Side-chain replacements in a nanobody directed at a GIY-YIG nuclease family protein

An isoleucine on a helix, flanked by acidic residues, marks the site considered here on a GIY-YIG nuclease family protein from Eggerthellaceae. The binder is a 112-residue nanobody (VHH). All structures and outcomes below come from computation, not measurement.

Target sequence: MDKSRRSQLKREALSFKPRMGVVRFLCKETGERFLVAAPNVEARVNRVRLQVETGTMRNKRFEELWRRCGEEGFEVSVAEELEYADGVEDYTDELDILLQICLERDGGAQRL

Starting nanobody: EVQLVESGGGLVQAGGSLRLSCVASGITIKGNVLAWYRQPPGNERDWVATILPRSKVRADSVKGRFTVSRDNAKNTLYLQMNSLEPEDTATYYCWDRNNKIWGQGTLVTVSS

A model of the two together, with the target as the first chain:
């Protein structure tokens, strides 16, 4: 998690700048990888848990694996972290581009 | 007609700094997704850093030491490399994702 102590200190100083980027869910049993971009990576991981729990997860293969293997059967990491820029408040397009790049670099991975 | 030309490589002692330039012609780089890659001798090309229209991301191995930037007026992408180590020795290439073109490369040699 600790990308760098410097990044961690910056987040603490700003309080409203969560880590953002692409989250990678790796099923340890099968090697399958699922990627999703998020403006708040921690919040997205929490939402994914809730989506599986409530049956609202759209990626049914991911849901099947999560239910079968459990959370402990997955490695959850930040594949790429997007840096904040002065004067930018909406990173939707930037995050989508980053997700596309991550999927191109890992041809076996799929969108969550 | 479209070209990317890297420059600024050379021999440098460990701990030193270099700034690489990638000048584009035949296209305008403003708003494009551009990247630096490097190819160590005898190895595959590795990703170093990407600049998006308004943000950037770097590989963990260079975080804190390398900075990617662009100057739209000069149509130039830069890589500022600080605290250089012998393992940074490689041919450095710029790449424009939007146009799918590579530059010719510039050799960086870091001596101990």
């Amino acid at each position: 998690m600790d990308k760098s102590r410097r990044s961690q200190l910056k987040r603490e100083a700003l309080s409203f700048k969560p880590r953002m980027g692409v989250v990678r869910f790796l099923c340890k049993e099968t090697g399958e990888r699922f990627l999703v971009a998020a403006p708040n990576v921690e919040a997205r991981v929490n939402r994914v848990r809730l989506q599986v729990e409530t049956g609202t997860m759209r990626n049914k293969r991911f849901e099947e694996l999560w239910r079968r293997c459990g959370e402990e059967g997955f490695e959850v990491s930040v594949a790429e972290e997007l840096e904040y820029a002065d004067g930018v408040e909406d990173y939707t397009d930037e995050l989508d581009i980053l997700l596309q790049i991550c999927l191109e670099r890992d041809g076996g991975a799929q969108r969550l | 007609e479209v070209q990317l030309v890297e420059s600024g490589g050379g021999l440098v002692q460990a701990g030193g700094s270099l700034r690489l330039s990638c000048v584009a012609s035949g296209i305008t780089i403003k708003g494009n997704v551009l990247a630096w890659y490097r190819q160590p001798p005898g190895n595959e090309r590795d990703w170093v850093a990407t600049i998006l229209p308004r943000s950037k991301v770097r590989a963990d191995s260079v975080k804190g030491r390398f900075t990617v930037s662009r100057d739209n007026a000069k149509n130039t992408l830069y890589l500022q490399m600080n605290s250089l180590e012998p393992e940074d020795t490689a041919t450095y290439y710029c790449w424009d994702r939007n146009n799918k073109i590579w530059g010719q490369g510039t050799l960086v040699t870091v001596s101990s």

Residues are numbered sequentially along each chain, without an antibody numbering scheme. Initially, binder V33 (CDR1) and L52 (CDR2) rest on target I97, and framework W47 lies against target E80 and R105. Binder R54 and R58 (CDR2) and R97 (CDR3) form salt bridges with target E94, E83 and E104, respectively. Each variant is made from, and compared with, the best design so far. Replacements are always in the binder.

(1) With R54→K, predicted binding is enhanced. Arginine forms a salt bridge with target E94 and a hydrogen bond to the backbone of D90. Lysine gives up both, but packs against E94 and keeps the V88 contact and the backbone hydrogen bond to E94. Binder P53 also reaches target I97. The contacts do not clearly explain the gain. K54 is carried forward.

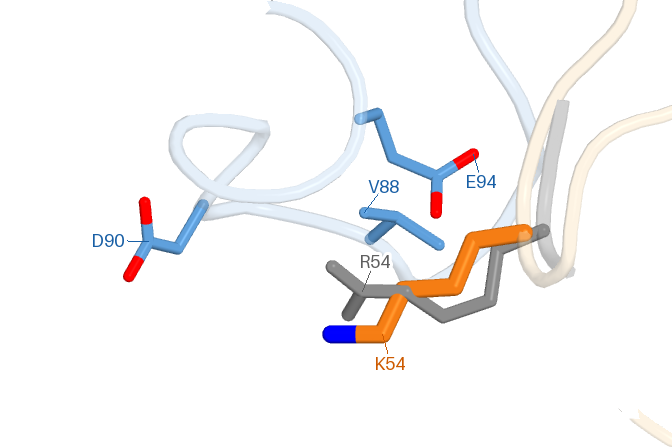
R54→K beside target V88, D90 and E94, with the old side chain gray, the new one orange and target residues blue. Here and below, any dashes link polar atoms that lie close in one sampled model; the text follows the consensus of the predictions, so the two can differ.

(2) Against the best design so far, R97→V is computed to be worse. The CDR3 arginine lies on target I101 and pairs with E104, whereas valine makes no lasting contact. A short, uncharged side chain presumably cannot reach or complement the glutamate. Although binder V57 gains contact with target L98, R97 stays.

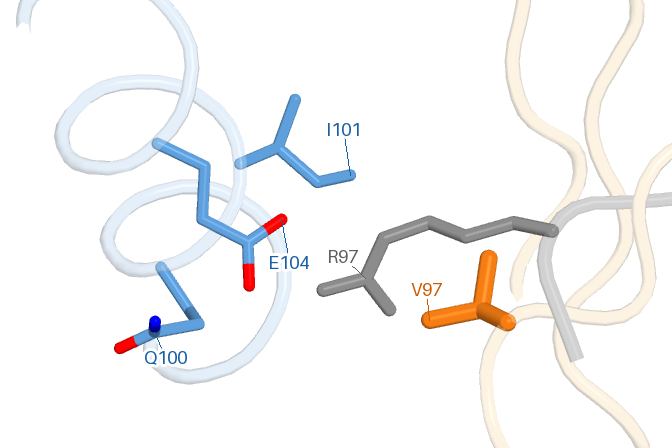
R97→V with target Q100, I101 and E104.

(3) The model suggests that L52→G/P53→D leaves affinity far lower. Leucine covers target L82, E94 and I97, and proline adds to the packing on I97. Glycine only grazes I97, aspartate finds no stable partner, and the binder shifts. Lost nonpolar surface and added negative charge near an acidic helix could both contribute. Neither replacement is kept.

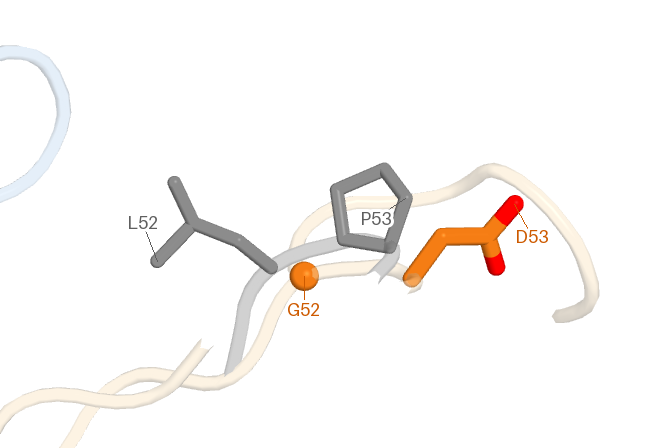
L52→G/P53→D, with the old binder laid onto the new pose and no target residue near enough to draw.

(4) The S55→G/V57→L variant is expected to gain affinity. Serine packs on target L82 and hydrogen-bonds to E94, contacts that glycine largely gives up. At position 57, valine lies on target E80, but leucine meets E94, I97 and L98. The binder settles differently, with W47 on target L98 and I101 and L52 reaching D93, while P53 and K54 lose contacts. Better coverage of the nonpolar helix face plausibly outweighs the lost hydrogen bonds, though this comparison cannot apportion the credit. Both replacements are carried forward.

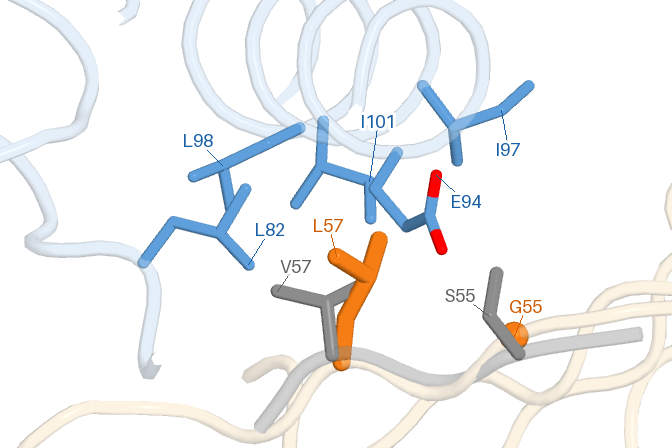
S55→G/V57→L with target L82, E94, I97, L98 and I101, the old binder laid onto the new pose.

(5) With V33→I, modelled binding is enhanced. In the shifted pose, valine only brushes target I97, while isoleucine packs against it. The extra carbon appears to close a small gap between nonpolar side chains. I33 joins the best design so far.

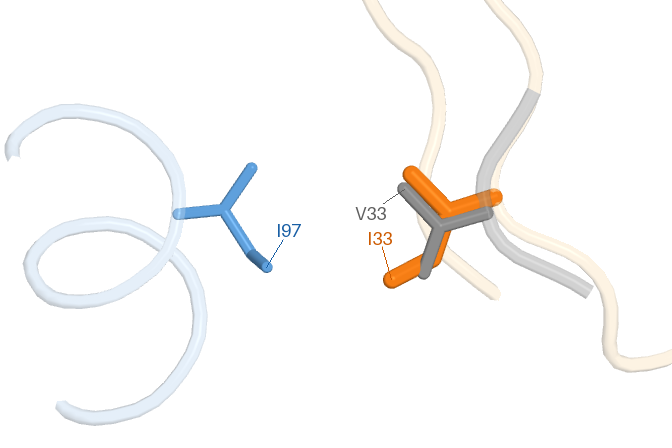
V33→I beside target I97.

(6) R97→Y is computed to be much worse than the best design so far. Arginine here hydrogen-bonds to target Q100 and forms the salt bridge with E104. Tyrosine merely skims I97, Q100 and I101. Since a large neutral side chain and a small one both lose ground, the position seems to need positive charge with reach. Arginine is retained.

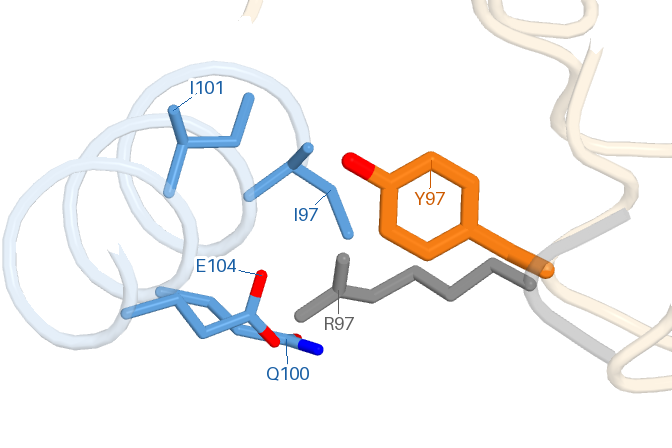
R97→Y with target I97, Q100, I101 and E104.

(7) The model suggests that K30→G leaves affinity about where it was. Neither residue at this CDR1 position makes sustained contact with the target, which probably accounts for the indifference. The replacement is not adopted.

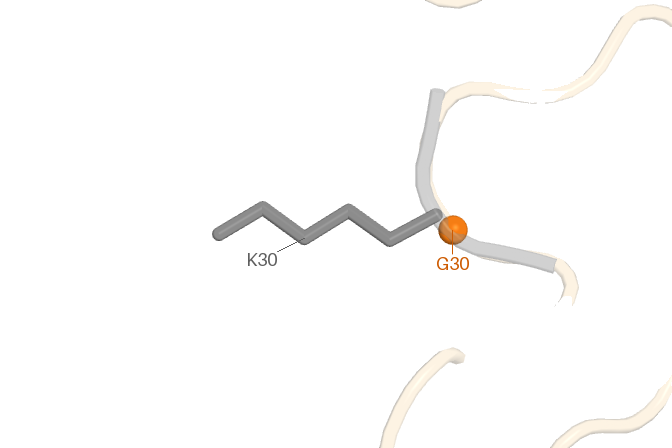
K30→G, with no target residue close enough to draw.

(8) The L57→N variant is predicted to lose much affinity. Asparagine abandons leucine's packing on target E94, I97 and L98 and hydrogen-bonds to E80 instead. The binder shifts, taking W47 off target L98 and I101 and L52 off D93. A polar amide seems a poor substitute on this nonpolar patch, and L57 remains.

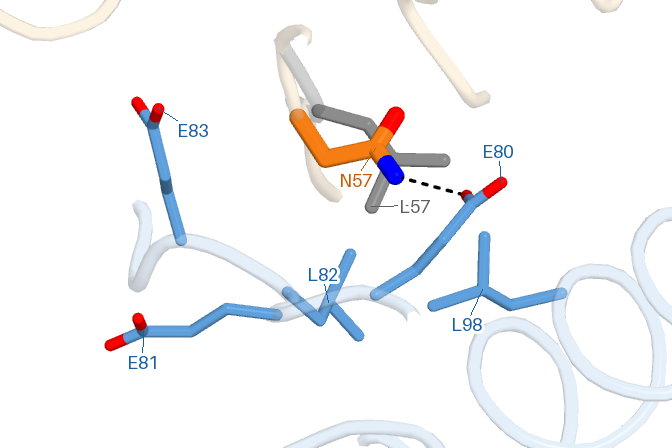
L57→N with target E80, E81, L82, E83 and L98, the old binder laid onto the new pose.

(9) With L52→K, predicted binding is greatly diminished. Leucine rests on target D93, E94 and I97. Lysine might seem suited to the two acids, but the variant yields no reliable pose, so its contacts cannot be assigned. One inference is that this position serves for nonpolar packing more than charge pairing. L52 stays.

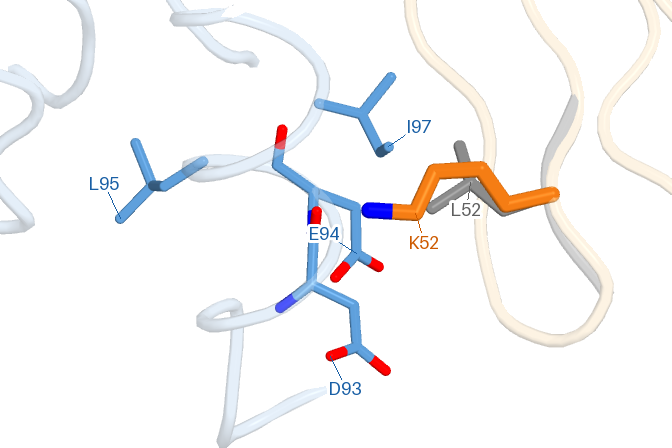
L52→K with target D93, E94, L95 and I97, the variant laid onto the earlier design's pose.

(10) Relative to the best design so far, L52→I/R58→K is computed to be far worse. Isoleucine keeps target D93 and E94 but loses I97. Lysine at 58 only skirts target E80, E81 and E83, where arginine packs on E83 and forms a salt bridge with it. Either loss could matter, despite a new hydrogen bond from binder K63 to the backbone of target E81. The pair is discarded.

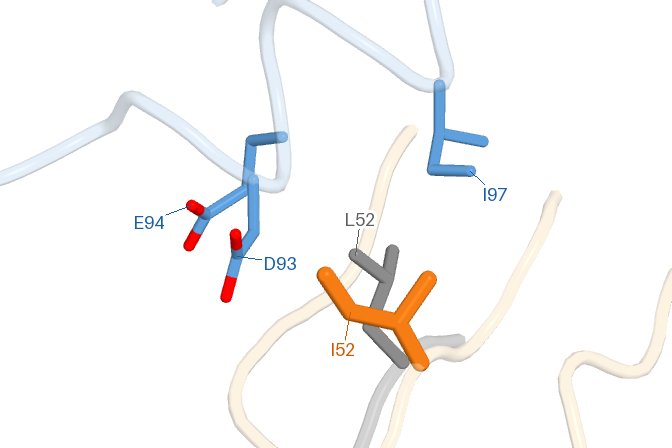
L52→I with target D93, E94 and I97.

(11) The model suggests that T50→A/R97→P leaves affinity much lower. Beforehand, T50 in CDR2 lightly touches target I97 and I101, and R97 engages Q100 and E104. The variant cannot be placed with confidence. Removing arginine fits the earlier losses at 97, and proline may also distort CDR3, but the alanine's share is unknown. Neither is adopted.

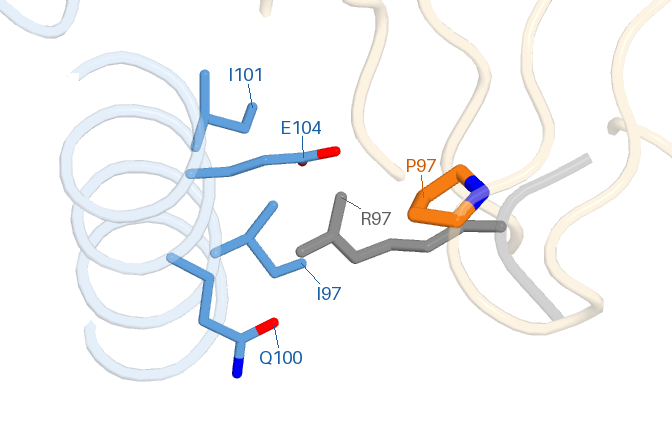
R97→P with target I97, Q100, I101 and E104.

(12) The L57→V/R58→K variant is expected to lose affinity sharply. Valine leaves the leucine's site on target E94, I97 and L98 for E80. The pose shifts, and binder W47 trades target L98 and I101 for R105. Lysine keeps the salt bridge with target E83, though not arginine's packing there. Lost helix contact is a plausible cause, but the two effects are confounded. The best design so far stands.

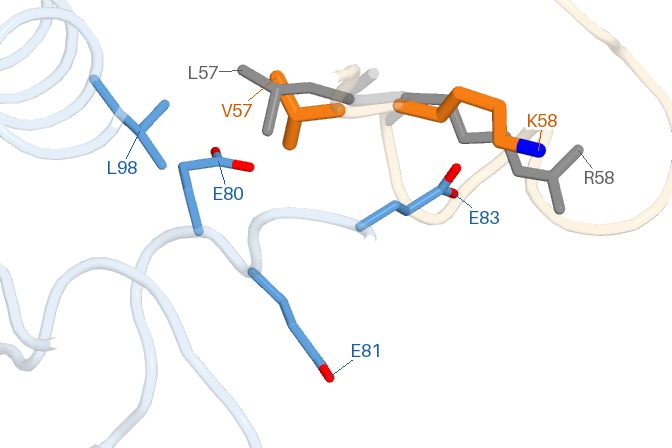
L57→V/R58→K with target E80, E81, E83 and L98, the old binder laid onto the new pose.

(13) With G55→V, modelled binding is diminished. Glycine scarcely meets target E94, while valine packs on V88, Y91 and E94. However, binder L57 exchanges target E94 and I97 for L82, and L52 loses D93. The added bulk seems to displace more valuable contacts, so G55 is kept.

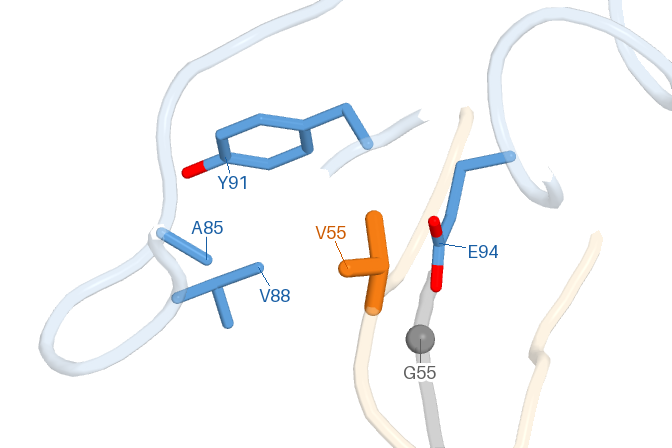
G55→V with target A85, V88, Y91 and E94.

(14) Compared with the best design so far, L57→V alone is computed to be much worse. Valine again lies on target E80 instead of E94, I97 and L98, and the shifted binder loses W47's packing on L98 and I101. This replacement thus suffices for a large loss without R58→K. It also supports a role for leucine in the gain of variant 4, probably through its longer reach. L57 is retained.

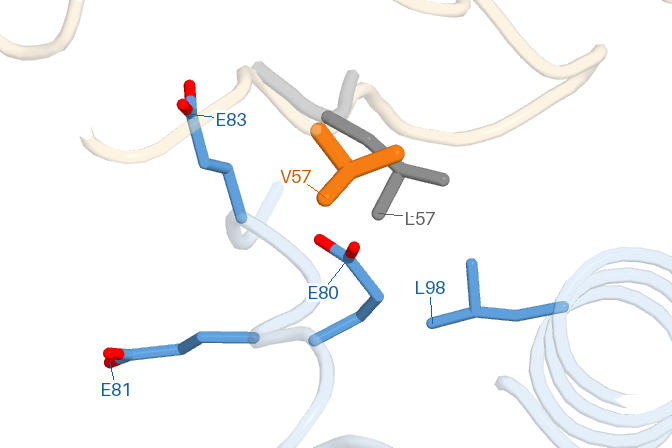
L57→V with target E80, E81, E83 and L98, the old binder laid onto the new pose.

(15) The model suggests that I33→M leaves affinity lower. Both side chains pack on target I97, although binder L52 loses target D93. The contacts explain little here; flexible methionine may simply fit less snugly. I33 stays.

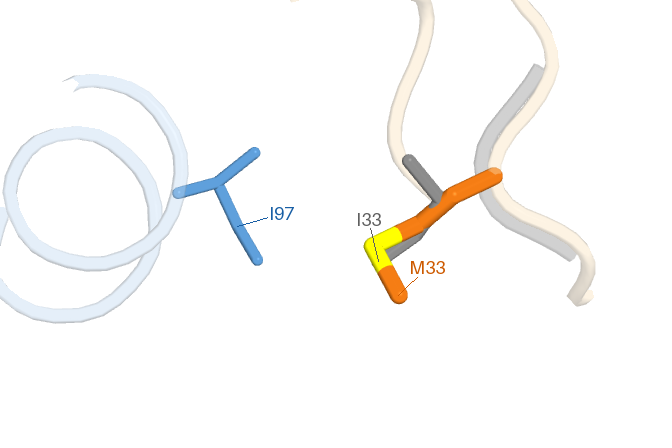
I33→M beside target I97.

(16) The T50→K/K54→R variant is predicted to lose a great deal of affinity. T50 lies at the fringe of target I97 and I101, and K54 by now only grazes E94. No dependable pose emerges with the replacements. A long, charged residue at 50 may suit the nonpolar patch poorly, but arginine at 54 also ranked below lysine earlier, so neither can be singled out. Both are dropped.

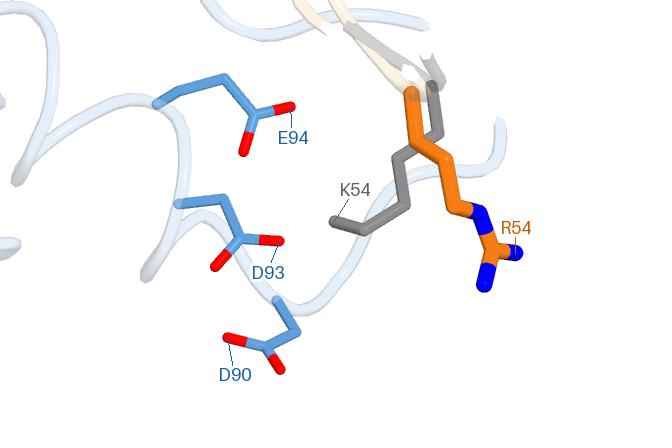
K54→R with target D90, D93 and E94, the variant laid onto the earlier design's pose.

(17) With L57→I, predicted binding is strongly diminished. Isoleucine keeps target L98 and adds L82, but loses E94 and I97. Binder L52, R58 and D60 also give up contacts with target D93, E83 and E80, respectively. Because the two side chains are isomers, shape is the likely cause: branching next to the backbone, as in valine, seems to keep the residue off I97. Leucine is kept.

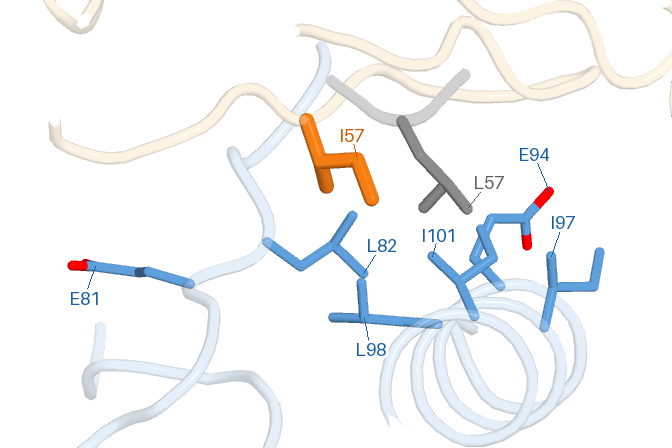
L57→I with target E81, L82, E94, I97, L98 and I101.

The best design overall is variant 5, which carries V33→I/R54→K/S55→G/V57→L. It has a confidently modelled interface and is predicted to bind far better than the starting nanobody.

Final nanobody: EVQLVESGGGLVQAGGSLRLSCVASGITIKGNILAWYRQPPGNERDWVATILPKGKLRADSVKGRFTVSRDNAKNTLYLQMNSLEPEDTATYYCWDRNNKIWGQGTLVTVSS

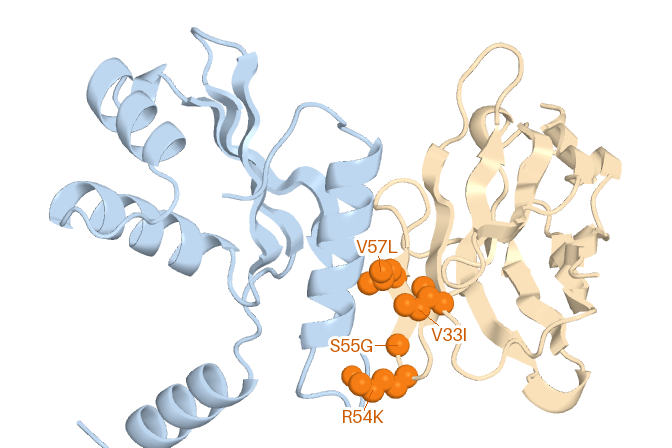
The final complex, with the target pale blue, the binder pale orange and side chains that differ from the start as orange spheres.

The predictions favor close nonpolar coverage of the helix face formed by target I97, L98 and I101. Binder I33, L52 and L57 converge on I97, while W47, never varied, covers L98 and I101. Shape matters as well as hydrophobicity: leucine is preferred at 57 over valine, isoleucine and asparagine, and isoleucine at 33 over valine and methionine. Every variant that replaces L52 fares much worse, although only lysine is tried alone.

Around this patch, the predictions favor binder R97 against target Q100 and E104. Binder R58 pairs with target E83 and is worth retaining, though it is never replaced on its own. Framework D60 and K63 add contacts along target E80, E81 and E83. Glycine is preferred to valine at binder position 55, lysine has the advantage over arginine at 54, and position 30 appears to matter little. The changes to avoid are neutral replacements for R97, polar or charged side chains over the nonpolar patch, and added bulk that draws L57 away from target I97.